# Fitting a nanobody to Gar1

A surface that mixes greasy and charged side chains sets a binder a double problem: it must cover the nonpolar groups while leaving the polar ones with partners or access to water. The site here, on the H/ACA RNA-protein complex protein Gar1 from the Asgard group, is such a mixture, spread over strands and loops. The structures below are computed, and every effect on binding is a prediction drawn from them, not a measurement.

Target sequence, possibly a single domain: MNLRRLGKVLHVSKTGSIILRTQKIPGIGTSVVDKSLDRIGTVSDVFGPVTHPYVAVSPANNVDTDRLVNRVLYLYEG

Starting nanobody: QVQLVESGGGLVQPGRSLRLSCAASGYTIRKKPAAWYRQAPGKQRELVASIINEDETNYADSVKGRFTISRDNGKNTVYLQMNSLKPEDTAVYYCNVDVKRYWGQGTQVTVSS

Structure prediction before any mutation:
């Protein structure tokens, strides 16, 4: 499967990273898209408890990160 | 060599239906994301519908309830059922597979009295 559900966006950090919770830890550097198949960014960090990990996504240029809160994002693992 | 061939477009009256087909060769579409985009004259190409995974689809607000995307893995083909067509649906429709990776050449849909 090329697309795997990453999770719903919780918030945007002070540094501009998109923060989500996920059930399955993604690889650092994995591309992230939305339900419209537009590129959102790249996984930059995974942190928090192993059972409830958080993921930081570094947004691509010109992405309006504030509009992403509560939207579901997907991993493109080619 | 991957090829996507759209068919099923044409000229129809408002309120009628069309079914677009996108037959893929050289690439297996099973478990791959698929989508239909459209482009009207003077406008940017826009998403119409997508199959994100086995259980998830997405639709542009302007077509929700009227259009249905589906696929037949045995025929390696993606479909767009377009019901209750409106003049605003007039555009060239493009099939896409694998997140903007492979594109068809497009099929014209014209909805006019």
């Amino acid at each position: 499967m090329n697309l795997r559900r990453l999770g719903k966006v919780l918030h945007v950090s002070k540094t501009g990273s998109i923060i989500l919770r996920t059930q399955k830890i993604p690889g650092i550097g994995t591309s992230v898209v939305d339900k419209s198949l537009d590129r959102i960014g790249t996984v930059s960090d995974v942190f928090g408890p192993v059972t409830h990990p958080y993921v930081a996504v570094s947004p691509a240029n010109n992405v309006d990160t504030d509009r992403l809160v509560n939207r579901v994002l997907y991993l493109y693992e080619g | 060599q991957v090829q996507l061939v759209e068919s099923g477009g044409g000229l129809v009256q408002p309120g009628r239906s069309l079914r677009l087909s996108c037959a893929a060769s050289g690439y297996t579409i099973r478990k791959k994301p698929a989508a239909w985009y459209r482009q009207a004259p003077g406008k940017q190409r826009e998403l119409v519908a997508s199959i994100i995974n086995e259980d998830e689809t997405n639709y542009a607000d302007s077509v929700k309830g009227r259009f249905t995307i589906s696929r037949d893995n045995g025929k390696n083909t993606v479909y767009l059922q377009m019901n209750s067509l409106k003049p605003e649906d007039t555009a060239v429709y493009y099939c896409n597979v694998d997140v903007k990776r492979y594109w068809g050449q497009g099929t014209q849909v014209t909805v006019s009295s």

Numbering runs sequentially along each chain and follows no antibody scheme. Each round mutates the current lead, the best nanobody so far, and is judged against it.

## CDR2 at the interface

Round 1 combines I52L and N53A. The binder's Ile52 rests against target Lys35 and Tyr74, and its Asn53 against target Met1. In summary, the pair is a large predicted setback. No reliable bound arrangement emerges, so neither mutation can be singled out.

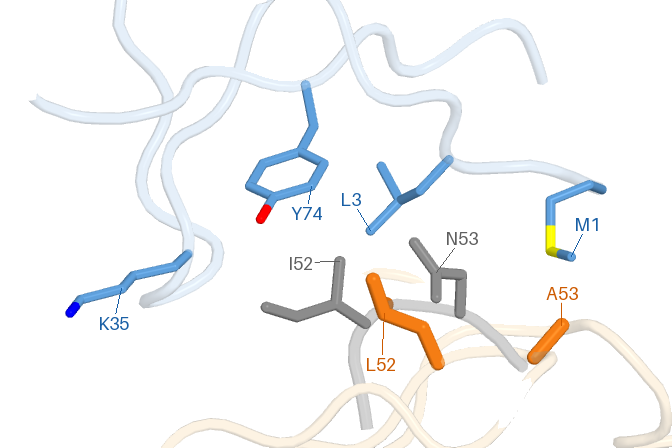
I52L and N53A overlaid on the earlier pose near target Met1, Leu3, Lys35 and Tyr74, with old side chains gray, new ones orange and target residues blue. Each close-up shows one of several predicted models, with close polar atoms joined by dashes; the text goes by what most predictions agree on, which may be fewer bonds.

Round 2 makes N53D alone, again at the residue touching target Met1. The predicted binding outlook is strongly negative, and the complex is too uncertain to read. Aspartate keeps asparagine's shape, so its charge is the likely difficulty.

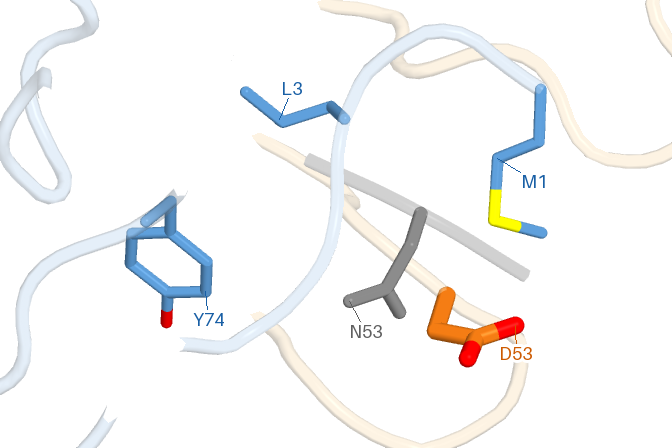
N53D with target Met1, Leu3 and Tyr74.

Round 3 tests N58L. The binder's Asn58 lies against target Lys35 and hydrogen-bonds to its backbone. Looking at N58L, the computed verdict is highly unfavorable, with no dependable pose. Leucine is similar in size but its side chain cannot hydrogen-bond, which suggests that the polar link matters.

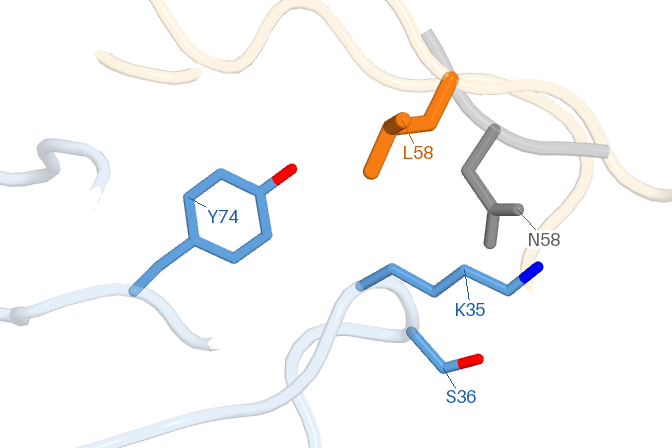
N58L with target Lys35, Ser36 and Tyr74.

## CDR1, CDR3 and their CDR2 neighbors

Round 4 pairs P33V with V99L. The binder's Pro33 touches target Asn2 and Leu3, while its Val99 touches target Tyr76. With both mutations in place, the nanobody is predicted to bind better, and it becomes the current lead.

The binder's Val33 now makes a backbone hydrogen bond to target Asn2 and packs against target Leu3 and Leu37. Its Leu99 keeps target Tyr76 and also reaches target Val33 and Leu37. Elsewhere, binder Arg71 meets target Met1, and binder Ser50 leaves target Leu37. Both mutations make chemical sense: replacing proline frees a backbone NH, and leucine reaches farther across a nonpolar patch than valine. Their shares of the gain cannot be separated.

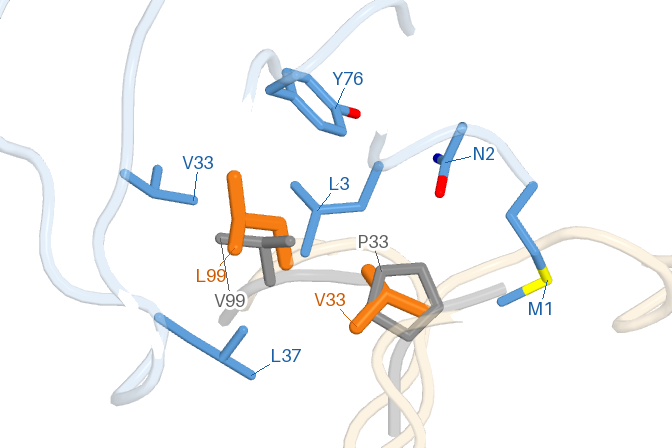
P33V and V99L with target Met1, Asn2, Leu3, Val33, Leu37 and Tyr76.

Round 5 combines A34L and N53A. The binder's Ala34 has no consistent target contact, and its Asn53 sits against target Met1. The predicted verdict is a badly impaired binder, without a trustworthy pose. Leucine might crowd the nanobody's own structure, but the contacts offer no explanation.

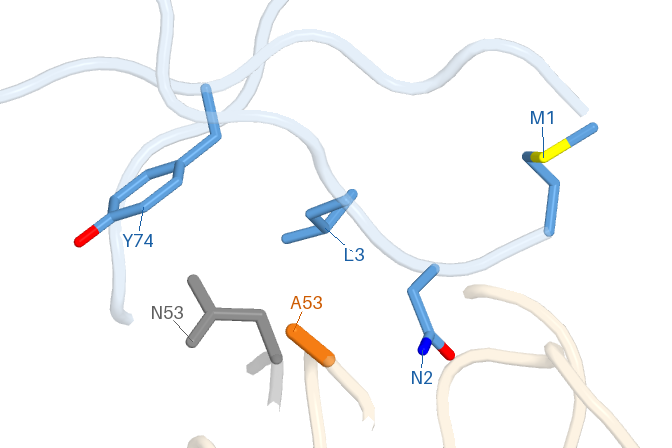
N53A with target Met1, Asn2, Leu3 and Tyr74.

Round 6 brings together I52L and E56F. In the current lead, Ile52 touches target Leu3, Lys35 and Tyr74. Binder Glu56 forms a salt bridge with that lysine, and both packs against and hydrogen-bonds to the tyrosine. Should this pair be adopted, the target is expected to be held far more weakly. The model finds no convincing placement. Phenylalanine can supply neither polar bond, a plausible but unisolated cause.

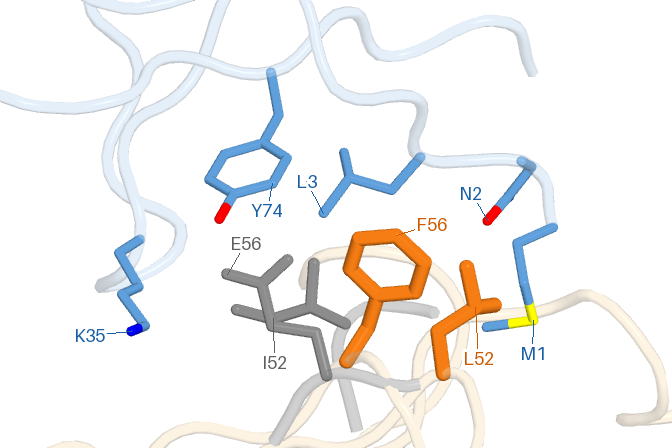
I52L and E56F overlaid on the earlier pose near target Met1, Asn2, Leu3, Lys35 and Tyr74.

Round 7 tests I51T with N53A. The binder's Ile51 only grazes target Met1, and its Asn53 packs against it. In summary, the pair is a predicted improvement, and both mutations enter the current lead.

Binder Thr51 still just brushes target Met1, but Ala53 now lies against target Arg4 and Tyr74. Binder Ser50 regains target Leu37, while Arg71 loses target Met1. A small side chain may let CDR2 settle closer to the target's strands. Yet N53A also appears in rounds 1 and 5, so any benefit seems to depend on its company.

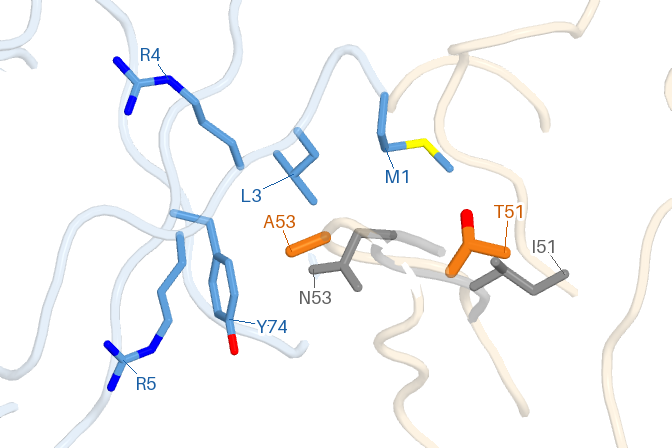
I51T and N53A with target Met1, Leu3, Arg4, Arg5 and Tyr74.

Round 8 combines V33A and N58A. The binder's Val33 bonds through its backbone to target Asn2 and covers target Leu3 and Leu37, while Asn58 bonds to the backbone of target Lys35. The computed outlook is sharply negative, and no clear pose remains. Two alanines remove nonpolar bulk and a polar group at once, and either loss could be responsible.

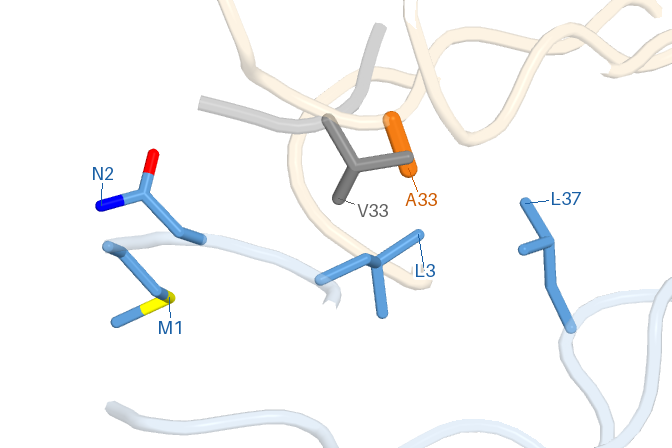
V33A with target Met1, Asn2, Leu3 and Leu37.

Round 9 introduces I52Y and A53M. The binder's Ile52 now contacts target Leu3 and Tyr74, and its Ala53 contacts target Arg4 and Tyr74. Looking at this pair, the predicted verdict is strongly unfavorable. The placement is unresolved, perhaps because two larger neighbors cannot fit where the loop approaches the target.

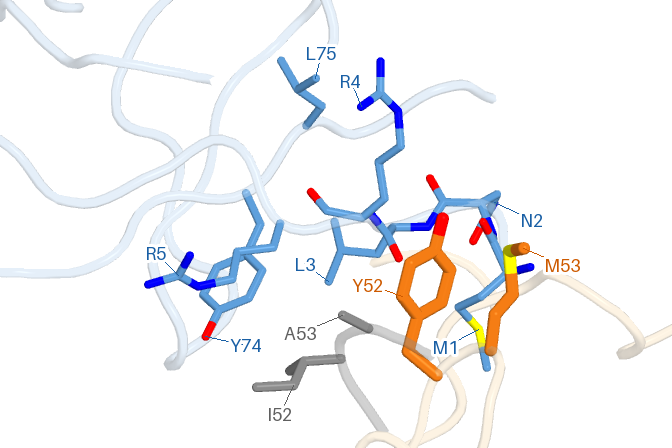
I52Y and A53M overlaid on the earlier pose near target Met1, Asn2, Leu3, Arg4, Arg5, Tyr74 and Leu75.

## Around the target's Leu37 and Tyr74

Round 10 pairs K31R with S50D. The binder's Lys31 shares a backbone-to-backbone hydrogen bond with target Asn2, and its Ser50 touches target Leu37. With these mutations, the nanobody is expected to bind much worse, and its position becomes uncertain. Arginine could keep the backbone bond, so suspicion falls on placing a charged aspartate against leucine.

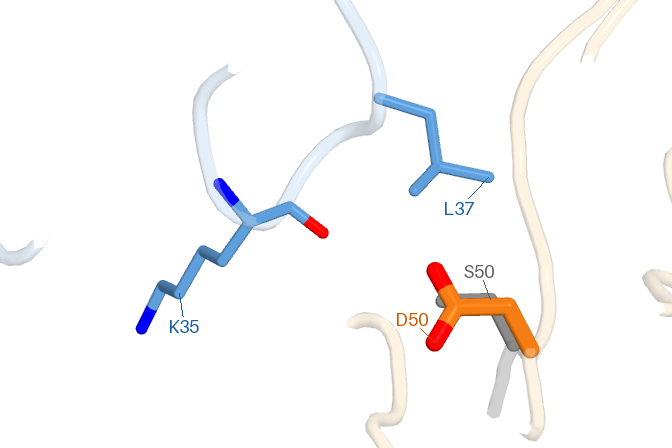
S50D overlaid on the earlier pose near target Lys35 and Leu37.

Round 11 makes E56G and L99V. The binder's Glu56 packs against and hydrogen-bonds to target Tyr74, while its Leu99 touches target Leu37 and Tyr76. The modeled verdict is a severely impaired binder. Gly56 makes no lasting contact, Val99 retains only target Tyr76, and binder Ser50 also loses target Leu37. Uncovering that leucine and giving up the bond to target Tyr74 may both contribute.

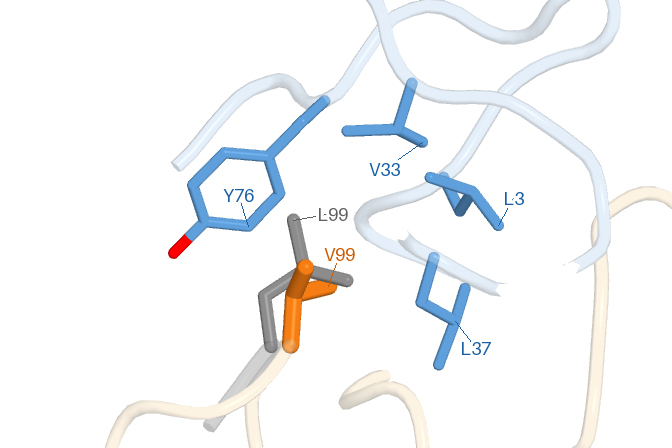
L99V with target Leu3, Val33, Leu37 and Tyr76.

Round 12 tests A35G alone. The binder's Ala35 makes only glancing contact with target Leu37. Should glycine replace it, the target is predicted to be held far more weakly. No reliable pose is found. So light a contact hardly explains this, though glycine's flexibility may loosen the binder's local structure.

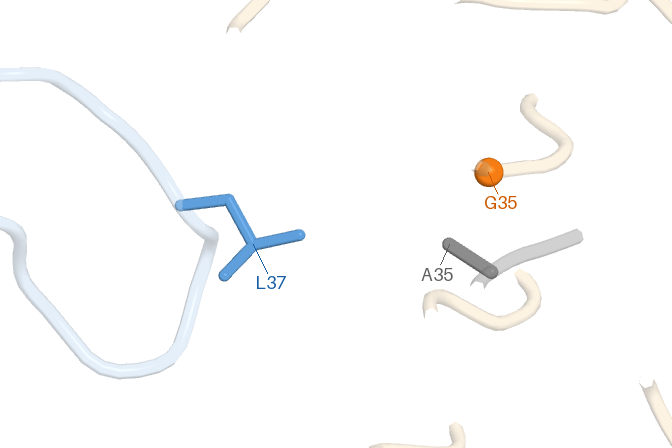
A35G with target Leu37.

Round 13 makes I52L alone, where the binder's isoleucine touches target Leu3 and Tyr74. In summary, this is a predicted improvement, and Leu52 joins the current lead.

Leucine keeps both contacts and adds target Lys35, although binder Glu56 stops packing against target Tyr74. Moving the branch one carbon outward may suit the nonpolar stem of the lysine. Context evidently matters: I52L and N53A fare badly together in round 1, yet now coexist in a binder that also carries P33V, I51T and V99L.

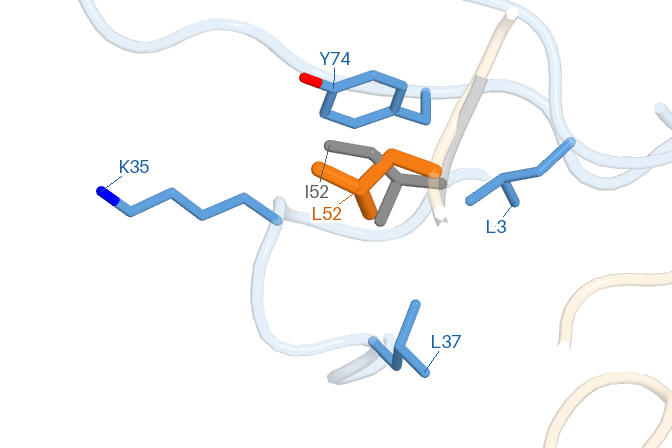
I52L with target Leu3, Lys35, Leu37 and Tyr74.

Round 14 combines S50T and N58T. The binder's Ser50 meets target Leu37, and its Asn58 bonds to the backbone of target Lys35. The predicted outlook is strongly negative, with no credible bound arrangement. Threonine is polar, but it may be too short at position 58 or too bulky at position 50.

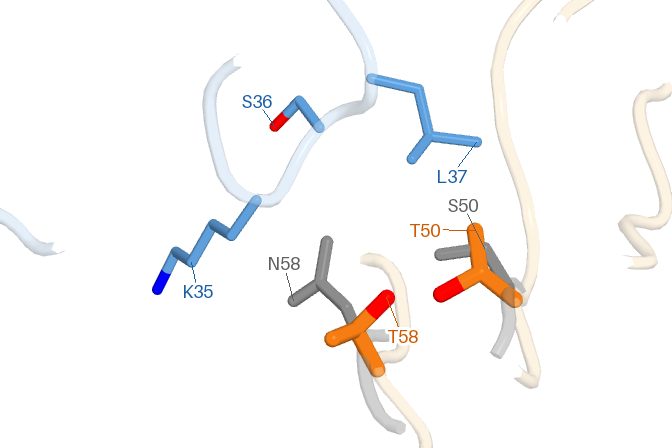
S50T and N58T overlaid on the earlier pose near target Lys35, Ser36 and Leu37.

## Across the three loops

Round 15 tests E56P with L99I. The binder's Glu56 hydrogen-bonds to target Tyr74, and its Leu99 spans target Val33, Leu37 and Tyr76. Looking at this pair, the computed verdict is very unfavorable, and the pose is indeterminate. Proline removes the carboxylate and constrains the backbone, while isoleucine reshapes the nonpolar contact. Either could be the cause.

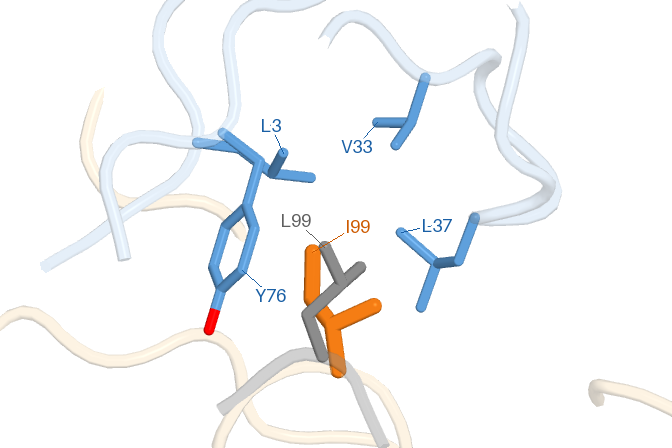
L99I with target Leu3, Val33, Leu37 and Tyr76.

Round 16 introduces A53V and D98S. In the current lead, Ala53 touches target Arg4, Arg5 and Tyr74. Binder Asp98 hydrogen-bonds to target Asn2 and Tyr76 and packs against the latter. With both mutations, the nanobody is predicted to bind worse.

Val53 trades target Arg5 for Leu3, and Ser98 keeps only the bond to target Tyr76. Binder Leu52 and Glu56 lose target Tyr74, and Leu99 loses target Val33. New contacts, from binder Lys32 to target Asn2 and binder Val33 to target Tyr76, apparently do not compensate. Valine may nudge CDR2 aside, and serine may be too short to bridge two partners.

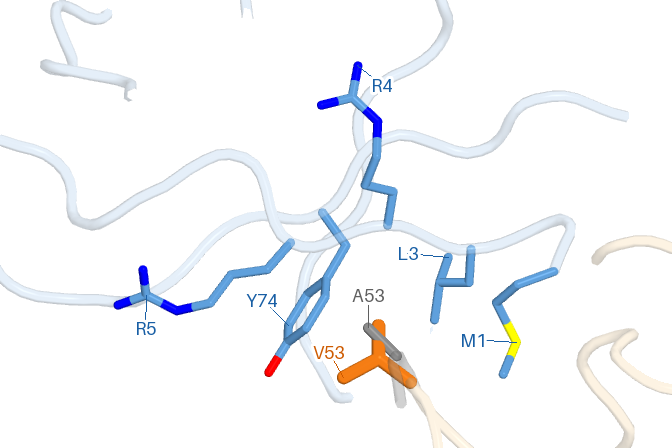
A53V with target Met1, Leu3, Arg4, Arg5 and Tyr74.

Round 17 pairs V33L with N58F. The binder's Val33 engages target Asn2, Leu3 and Leu37, and its Asn58 holds the backbone of target Lys35. The predicted verdict is a greatly impaired binder that cannot be placed with confidence. Phenylalanine forfeits the hydrogen bond, as in round 3, and leucine may add crowding.

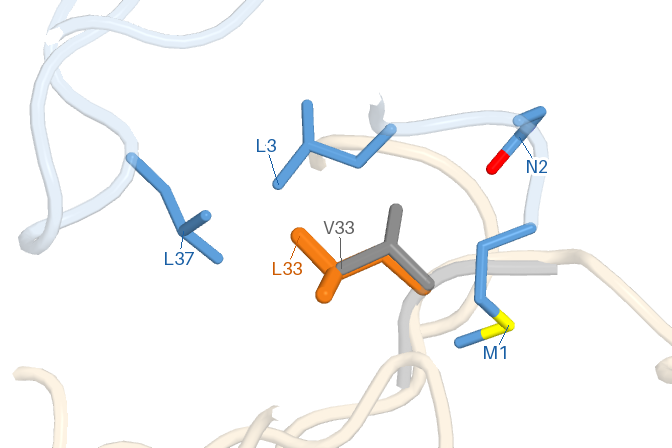
V33L overlaid on the earlier pose near target Met1, Asn2, Leu3 and Leu37.

Round 18 combines T51L and K100I. The binder's Thr51 skims target Met1 and Leu37, and its Lys100 skims target Leu37 and Asp38. Should these be adopted, the target is expected to be held much more weakly. No dependable complex forms in the model. Losing a positive charge near target Asp38 might matter, but such faint contacts leave the reason open.

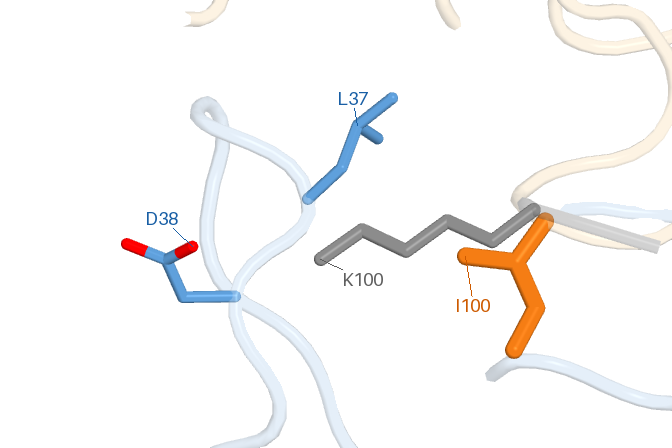
K100I with target Leu37 and Asp38.

Round 19 makes K31S and L52I. The binder's Lys31 bonds backbone to backbone with target Asn2, and its Leu52 touches target Leu3, Lys35 and Tyr74. In summary, the pair is a large predicted setback.

Ser31 and Ile52 preserve all those contacts, and binder Glu56 regains its packing on target Tyr74. However, binder Ala53 loses target Arg5 and Tyr74. A subtle shift of CDR2 would agree with the preference for leucine in round 13, though K31S may share the blame.

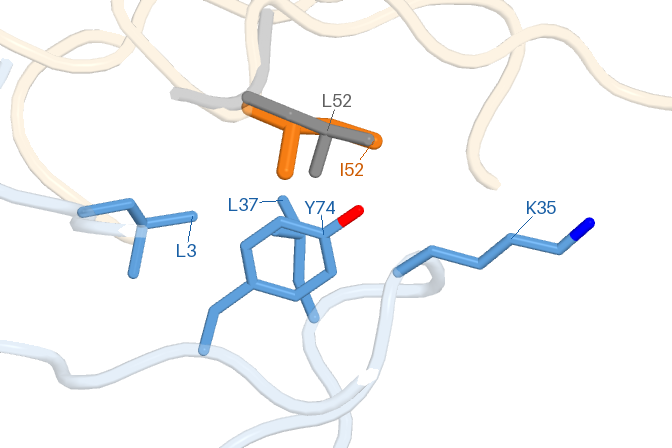
L52I with target Leu3, Lys35, Leu37 and Tyr74.

## What Gar1 asks of a binder

The best design is the lead from round 13, carrying P33V, I51T, I52L, N53A and V99L. It is predicted to bind far better than the starting nanobody, with moderate confidence in the modeled interface.

Final sequence: QVQLVESGGGLVQPGRSLRLSCAASGYTIRKKVAAWYRQAPGKQRELVASTLAEDETNYADSVKGRFTISRDNGKNTVYLQMNSLKPEDTAVYYCNVDLKRYWGQGTQVTVSS

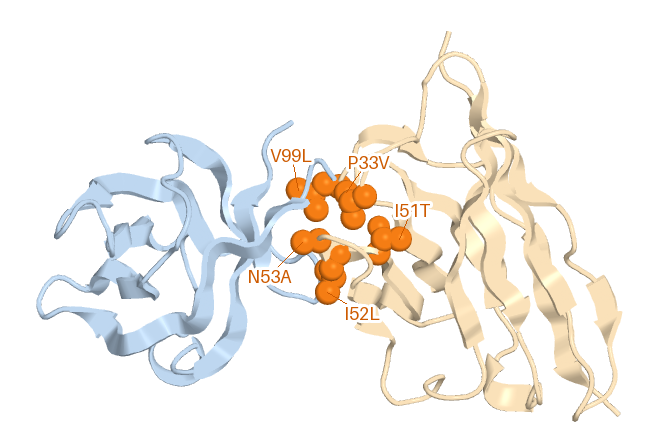
The final complex, with the target pale blue, the binder pale orange and side chains that differ from the start shown as orange spheres.

The predictions favor medium-sized aliphatic side chains over the target's nonpolar patch. Binder Val33 covers target Leu3 and Leu37, Leu99 spans target Val33, Leu37 and Tyr76, and, in this background, Leu52 fits among target Leu3, Lys35 and Tyr74. They favor small, uncharged residues alongside: binder Ala53 against target Arg4, Arg5 and Tyr74, and Ser50 against target Leu37, with Ala35 nearby. Framework Leu47 adds a contact with target Ser36.

They also favor keeping the polar links: binder Asn58 to the backbone of target Lys35, Glu56 to target Tyr74, Asp98 to target Asn2 and Tyr76, and the backbones of binder positions 31 and 33 to target Asn2.

The clearest things to avoid, each tested alone, are aspartate at binder position 53, leucine at 58 and glycine at 35. Paired mutations argue more tentatively against bulk at 52 and 53, charge at 50, and any replacement of Glu56 or Leu99. Throughout, the predictions favor a close match of shape over simply adding hydrophobic surface.